Client: This site on the Caudoviricetes minor tail protein mixes charged side chains with hydrophobic patches. How can a helical minibinder satisfy both?

The target is: MGTSKQFSTTVPIEPDADIEAARWLARESFERTADNRGMKIHDYTETIVPAADIPPKMGEHLPLPIDAYVWYRFTAVGRVDDDLAAWFTAESQHRNEVNAHAKSV

The starting binder is: SIEDILQRIKDTLNKIVSVLDKIVDFLKRTGGSQKVIRILEKIIYELEAIIVIVRAELIRHKLKRMKQEQQHQ

Predicted structure:
């Protein structure tokens, strides 16, 4: 019924970390990220991603080589909050009218 | 604290990405300039890379604090 899309985040976990605590914190971070982006999420999954599939840019400033980490990808289906979606829609329509006017000048 | 600072940075960057994503979606839907879309997508990509670093550091700090609290038991 509303707009839904796949939402993912990726987290590098150090090899010596308490993996269960790290996964719990990473899920908390994923949920907080979804909230900050105005999304309600469901159908949560997590997977391990081979380091070869991680863009080098994502690990460029990490203290260890990219292949030393365990990379977890958290994925869910996200739906934009109705009240927030209404605000963004109104803002978008206003911006479009301004841009269309500027284009025709 | 370091954790508070990192958390605020991550929250703010995610909110910025959200806004930029909406702008990109709007431009794609309305036939906006492909050059502008590509620039915005590059900016989003750079912000996502920074968010990975901040997220990793935040988790590292939280794990250290949890270990310290565990040792006080």
């Amino acid at each position: 019924m509303g707009t839904s899309k796949q939402f993912s985040t990726t987290v590098p976990i150090e090899p010596d970390a308490d993996i269960e605590a790290a996964r719990w914190l990473a899920r908390e971070s994923f949920e907080r990220t979804a909230d900050n982006r105005g999304m309600k999420i469901h159908d949560y999954t997590e997977t391990i991603v081979p380091a070869a599939d991680i863009p080098p840019k994502m690990g460029e400033h990490l203290p260890l080589p990219i292949d030393a980490y365990v990379w977890y990808r958290f994925t869910a289906v996200g739906r934009v909050d109705d009240d927030l979606a209404a605000w963004f829609t109104a803002e978008s329509q206003h911006r479009n009218e301004v841009n269309a006017h500027a284009k025709s000048v | 604290s370091i954790e508070d600072i990192l958390q605020r940075i991550k929250d703010t960057l995610n909110k910025i990405v959200s806004v930029l994503d909406k702008i990109v979606d709007f431009l794609k839907r309305t036939g906006g300039s492909q050059k502008v879309i590509r620039i915005l997508e590059k900016i989003i990509y750079e912000l996502e890379a920074i968010i990975v670093i901040v997220r990793a550091e935040l988790i590292r700090h939280k794990l250290k604090r949890m270990k310290q609290e565990q040792q006080h038991q």

Consultant: Its first helix faces mostly polar residues, while its second meets both kinds. All structures and binding outcomes here are computed, not measured. Each candidate is compared with the parent sequence, the best design so far.

Client: Binder D11, in the first helix, forms a salt bridge with target R32 and hydrogen-bonds to N36. Is the D11->E candidate worse at binding?

Consultant: Yes, it is predicted to be worse. The salt bridge survives, but the N36 hydrogen bond goes, suggesting that the longer side chain misplaces the carboxylate.

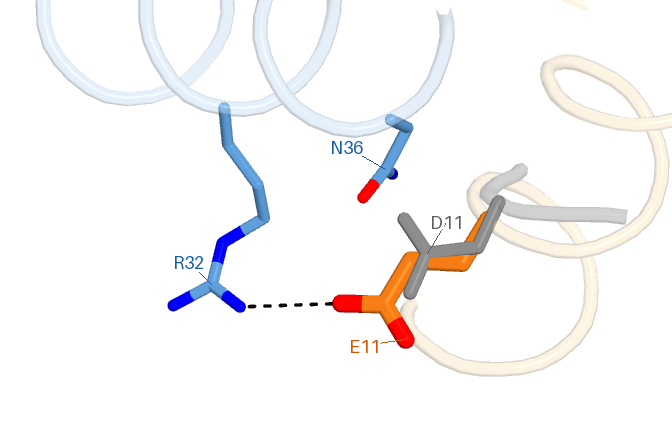
D11->E beside target R32 and N36, with the old side chain gray, the new one orange and target residues blue. Only one of the repeated predictions is pictured each time, with dashes for its possible hydrogen bonds; the text goes by what most predictions agree on, which may be fewer bonds.

Client: In the second helix, R55 touches target T9, V11 and S29 and hydrogen-bonds to the T10 backbone. Is complex formation favoured or disfavoured by R55->I?

Consultant: Neither, in the predictions. Isoleucine keeps only the V11 contact, though new hydrogen bonds from binder K10 and N14 may compensate.

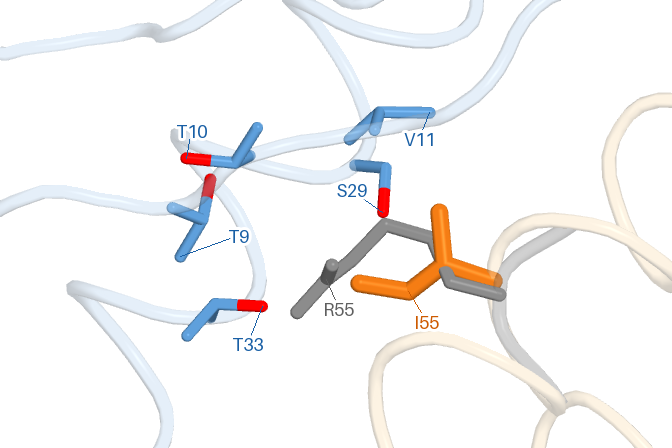
R55->I beside target T9, T10, V11 and S29.

Client: Further along, I59 rests against target L25 and A26. What happens to affinity with I59->Y?

Consultant: Predicted affinity falls sharply, and no reliable bound arrangement emerges. Tyrosine may be too bulky for this hydrophobic spot.

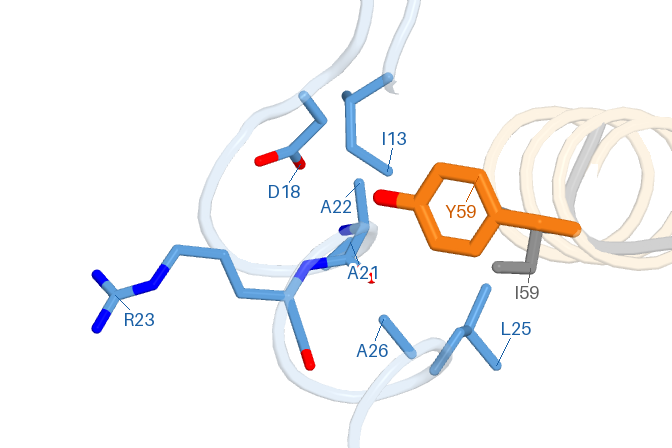
I59->Y, overlaid on the parent's pose, near target A22, L25 and A26.

Client: Does I59->G, at that same contact, favour or disfavour binding?

Consultant: It strongly disfavours predicted binding, again leaving the placement uncertain. Glycine offers no side chain and can loosen a helix, so this position probably needs a medium-sized hydrophobe.

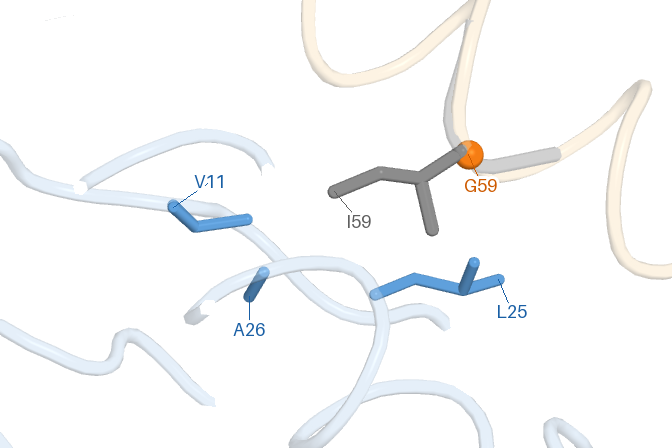
I59->G, overlaid on the parent's pose, near target V11, L25 and A26.

Client: E48, in the second helix, forms a salt bridge with target R37. Could E48->F boost binding?

Consultant: No, binding is expected to drop greatly. The complex cannot be modelled confidently, but depriving R37 of its countercharge is a plausible cause.

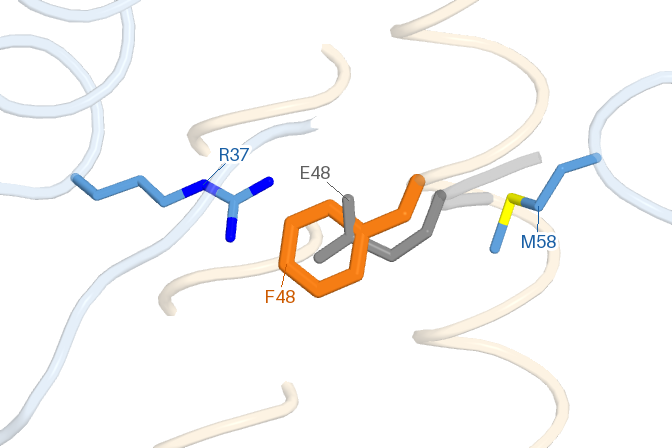
E48->F, overlaid on the parent's pose, near target R37 and M58.

Client: N14, in the first helix, lies against target T33 and hydrogen-bonds to R37. Evaluate the effect of N14->W.

Consultant: Computed affinity decreases steeply, with no dependable pose. The large indole probably cannot fit where a compact amide does.

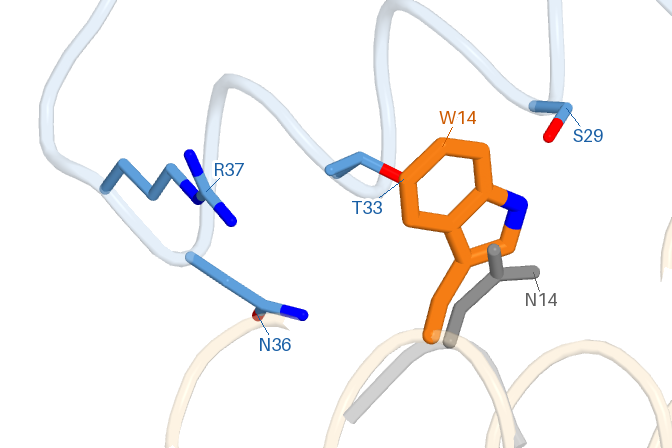
N14->W beside target T33, N36 and R37.

Client: K22, on the same helix, only grazes target V80. Is the K22->R candidate a worse binder?

Consultant: No, it is predicted to be better and becomes the parent sequence. Arginine merely brushes target R37 and G38, so the contacts leave the gain unexplained.

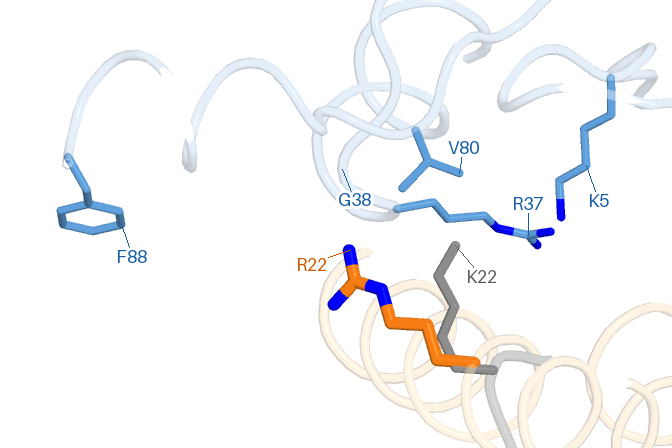
K22->R beside target R37, G38 and V80.

Client: A56, in the second helix, sits against target P12. Is complex formation favoured or disfavoured by A56->L?

Consultant: Heavily disfavoured, according to the predictions. The binder finds no convincing placement, perhaps because leucine needs more room than P12 leaves.

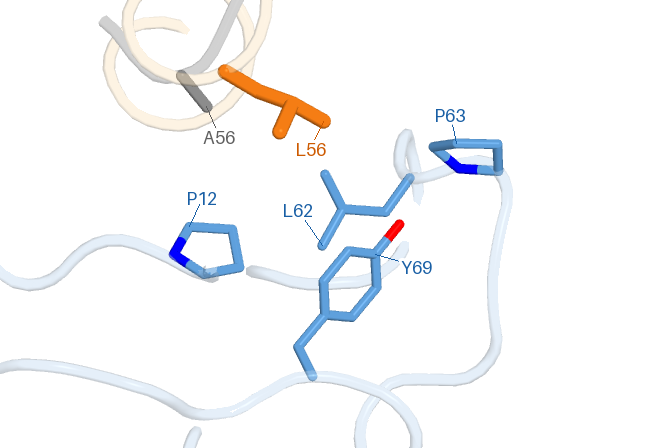
A56->L beside target P12, L62, P63 and Y69.

Client: S18, in the first helix, touches target R37 and hydrogen-bonds to its backbone. What happens with S18->G?

Consultant: Predicted affinity rises, and the mutation joins the parent sequence. Glycine scarcely meets R37, but hydrogen bonds appear from binder R22 to the target G38 backbone and from binder N14 to target T33. Removing the side chain may let its neighbours settle closer.

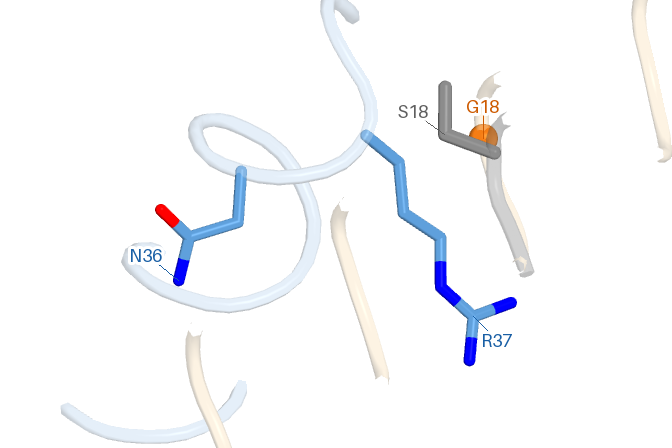
S18->G beside target N36 and R37.

Client: Binder R55 still contacts target T9, V11 and the T10 backbone. Comment on whether R55->E favours binding.

Consultant: Modelled binding is about the same. Glutamate touches V11 and hydrogen-bonds to target S29. With isoleucine also tolerated, charge seems unimportant here.

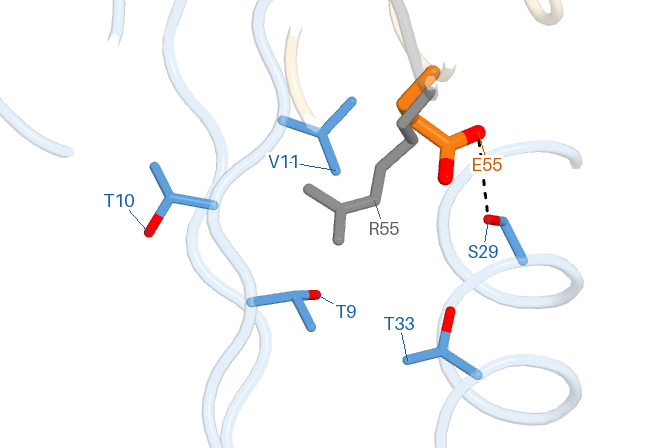
R55->E beside target T9, T10, V11 and S29.

Client: K62, late in the second helix, leans on target L25 and pairs with E28. Could K62->F strengthen binding?

Consultant: No, it is predicted to weaken it. Phenylalanine retains the L25 contact, so the missing salt bridge is the likely cost.

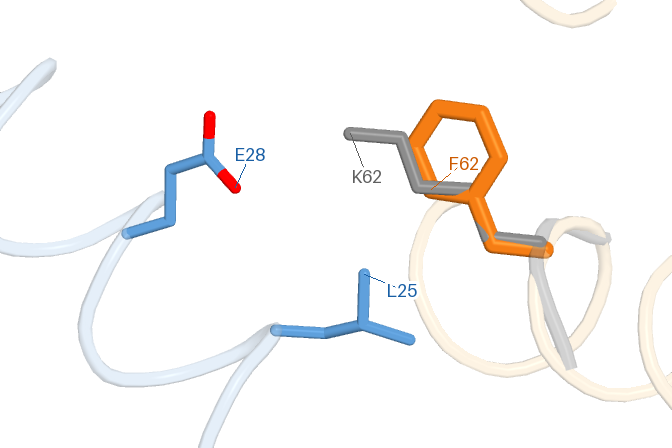
K62->F beside target L25 and E28.

Client: Returning to binder D11, the partner of target R32 and N36, evaluate D11->Y.

Consultant: Expected affinity decreases. Tyrosine touches target N36 and H94 and hydrogen-bonds to E91, but loses the R32 salt bridge. Like glutamate, it also loses the N36 hydrogen bond, which may explain aspartate's advantage over both.

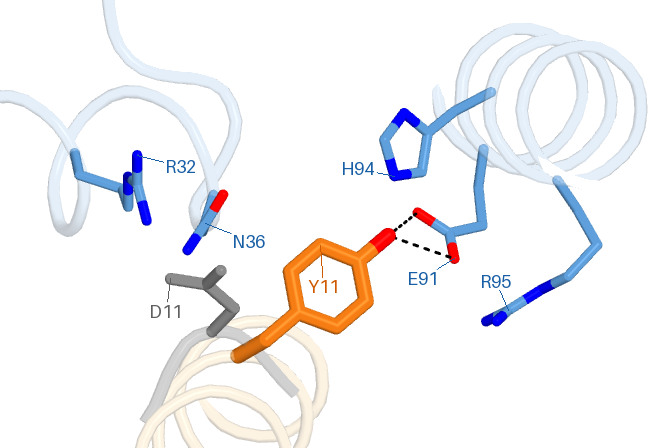
D11->Y beside target R32, N36, E91 and H94.

Client: Y45, in the second helix, lies against target K57 and M58. Is the Y45->Q candidate worse?

Consultant: No, its predicted binding is equivalent. Glutamine still reaches K57, and the aromatic ring appears dispensable.

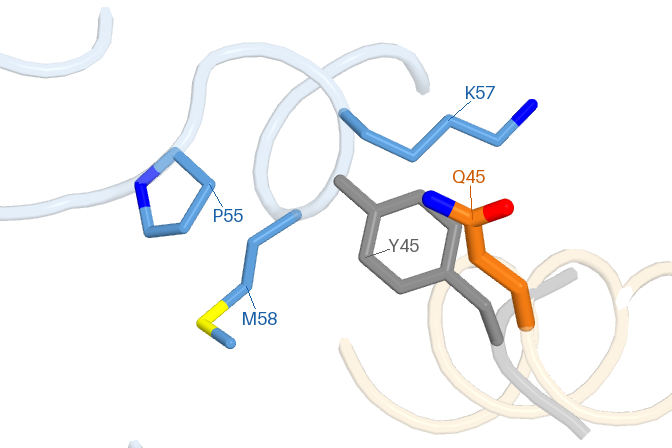
Y45->Q beside target P55, K57 and M58.

Client: F26, in the first helix, has no consistent target contact. Is complex formation favoured or disfavoured by F26->W?

Consultant: Neither; computed binding is essentially unaffected. Tryptophan makes no lasting contact either, probably because this position lies outside the interface.

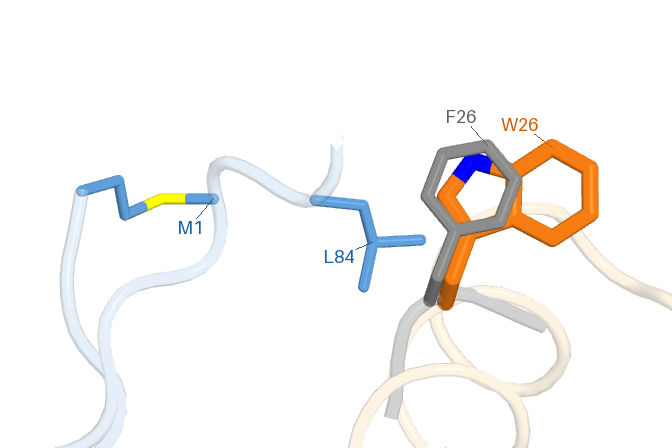
F26->W with target M1 and L84.

Client: K15, also in the first helix, touches target N36. What happens to affinity with K15->R?

Consultant: Predicted affinity holds steady. Arginine makes the same contact, as seems reasonable for another long, positive side chain.

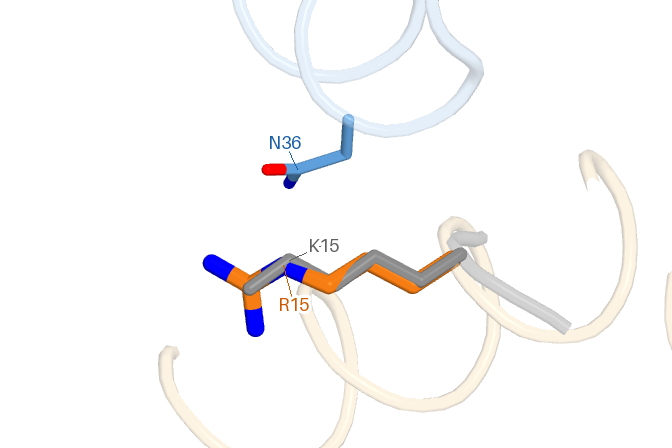
K15->R beside target N36.

Client: Binder R22 now hydrogen-bonds to the target backbone at R37 and G38 and rests on V80 and L84. Does R22->H favour or disfavour binding?

Consultant: It is predicted to do neither, so arginine stays. Histidine loses those hydrogen bonds but keeps the packing, suggesting that the bonds are not essential.

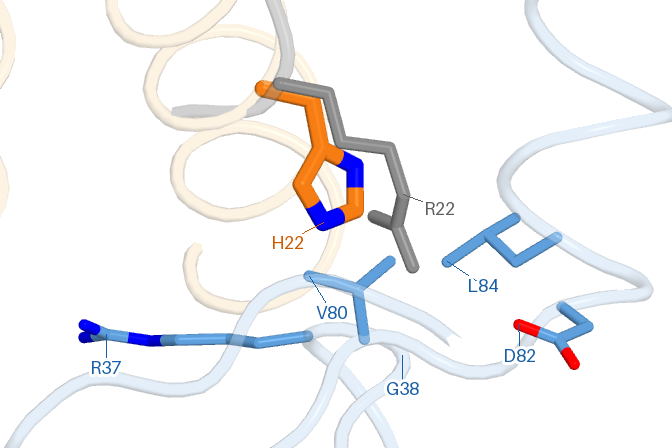
R22->H beside target R37, G38, V80 and L84.

Client: I53, in the second helix, contacts target H61. Could I53->F boost binding?

Consultant: Yes, predicted binding improves, and this candidate becomes the parent sequence. Phenylalanine reaches both H61 and L62 of the target, its broad ring probably covering that patch more fully.

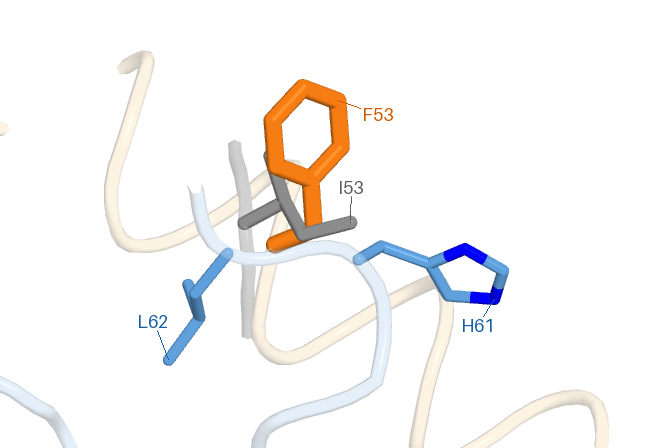
I53->F beside target H61 and L62.

Client: In this parent sequence, K15 still touches target N36. Evaluate K15->R here.

Consultant: There is no discernible effect on computed affinity. Arginine again preserves the contact, and lysine is retained.

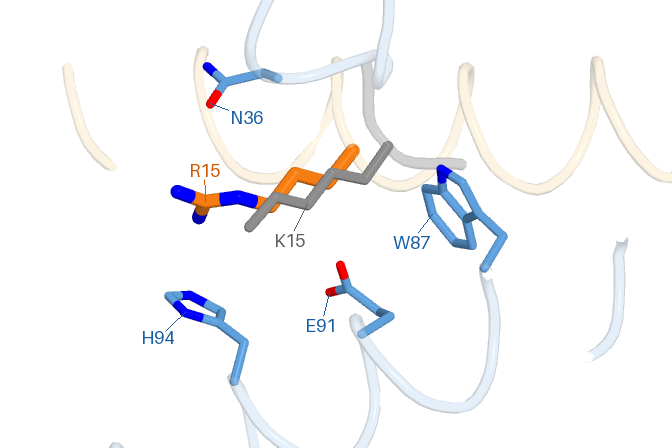
K15->R with target N36, W87, E91 and H94.

Client: A49, in the second helix, nestles against target K57 and M58. Is the A49->L candidate worse at binding?

Consultant: Yes, the prediction is worse. Leucine touches the same pair, but binder Y45 and E48 lose their packing against M58, as does binder E46 against K57. Despite new contacts elsewhere, the added bulk may hold these neighbours away.

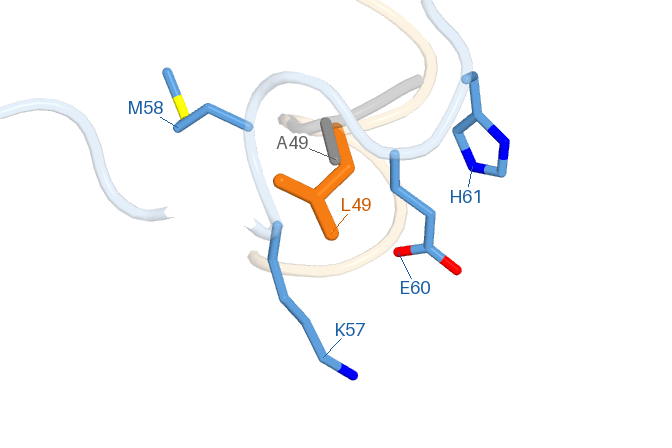
A49->L beside target K57, M58, E60 and H61.

Client: Which design ranks best overall?

Consultant: The one carrying K22->R, S18->G and I53->F. It is predicted to bind far better than the start, with a confidently modelled interface.

Its sequence is: SIEDILQRIKDTLNKIVGVLDRIVDFLKRTGGSQKVIRILEKIIYELEAIIVFVRAELIRHKLKRMKQEQQHQ

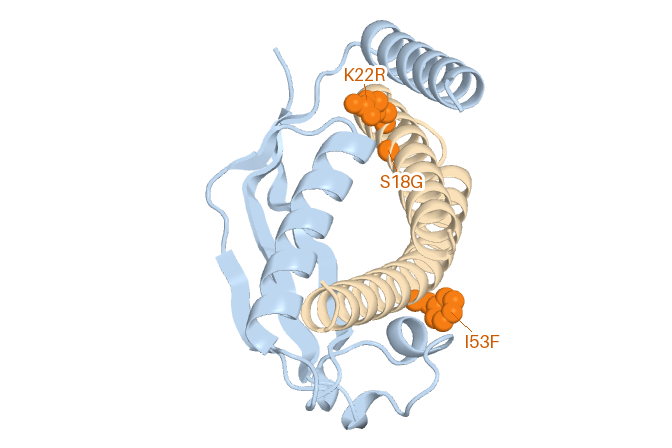
The final complex, with the target pale blue, the binder pale orange and the side chains that differ from the start as orange spheres.

Client: What does this target want from a binder?

Consultant: In the polar regions, the predictions favour well-matched partners: a short acid at binder position 11 for target R32 and N36, a compact amide at 14 and an acid at 48 for target R37, and a positive side chain at 62 for target E28. Aromatic replacements lower predicted binding at all four.

For packing, they favour the appropriate size: alanine at binder positions 49 and 56, isoleucine at 59 against target L25 and A26, and phenylalanine at 53 against target H61 and L62. They also prefer glycine at binder position 18, with arginine or histidine at 22 lying on target V80 and L84. Binder positions 15, 26, 45 and 55 tolerate the mutations tried.

The predictions argue against lengthening binder D11, trading salt bridges for rings, crowding the two alanines, or making position 59 much larger or smaller.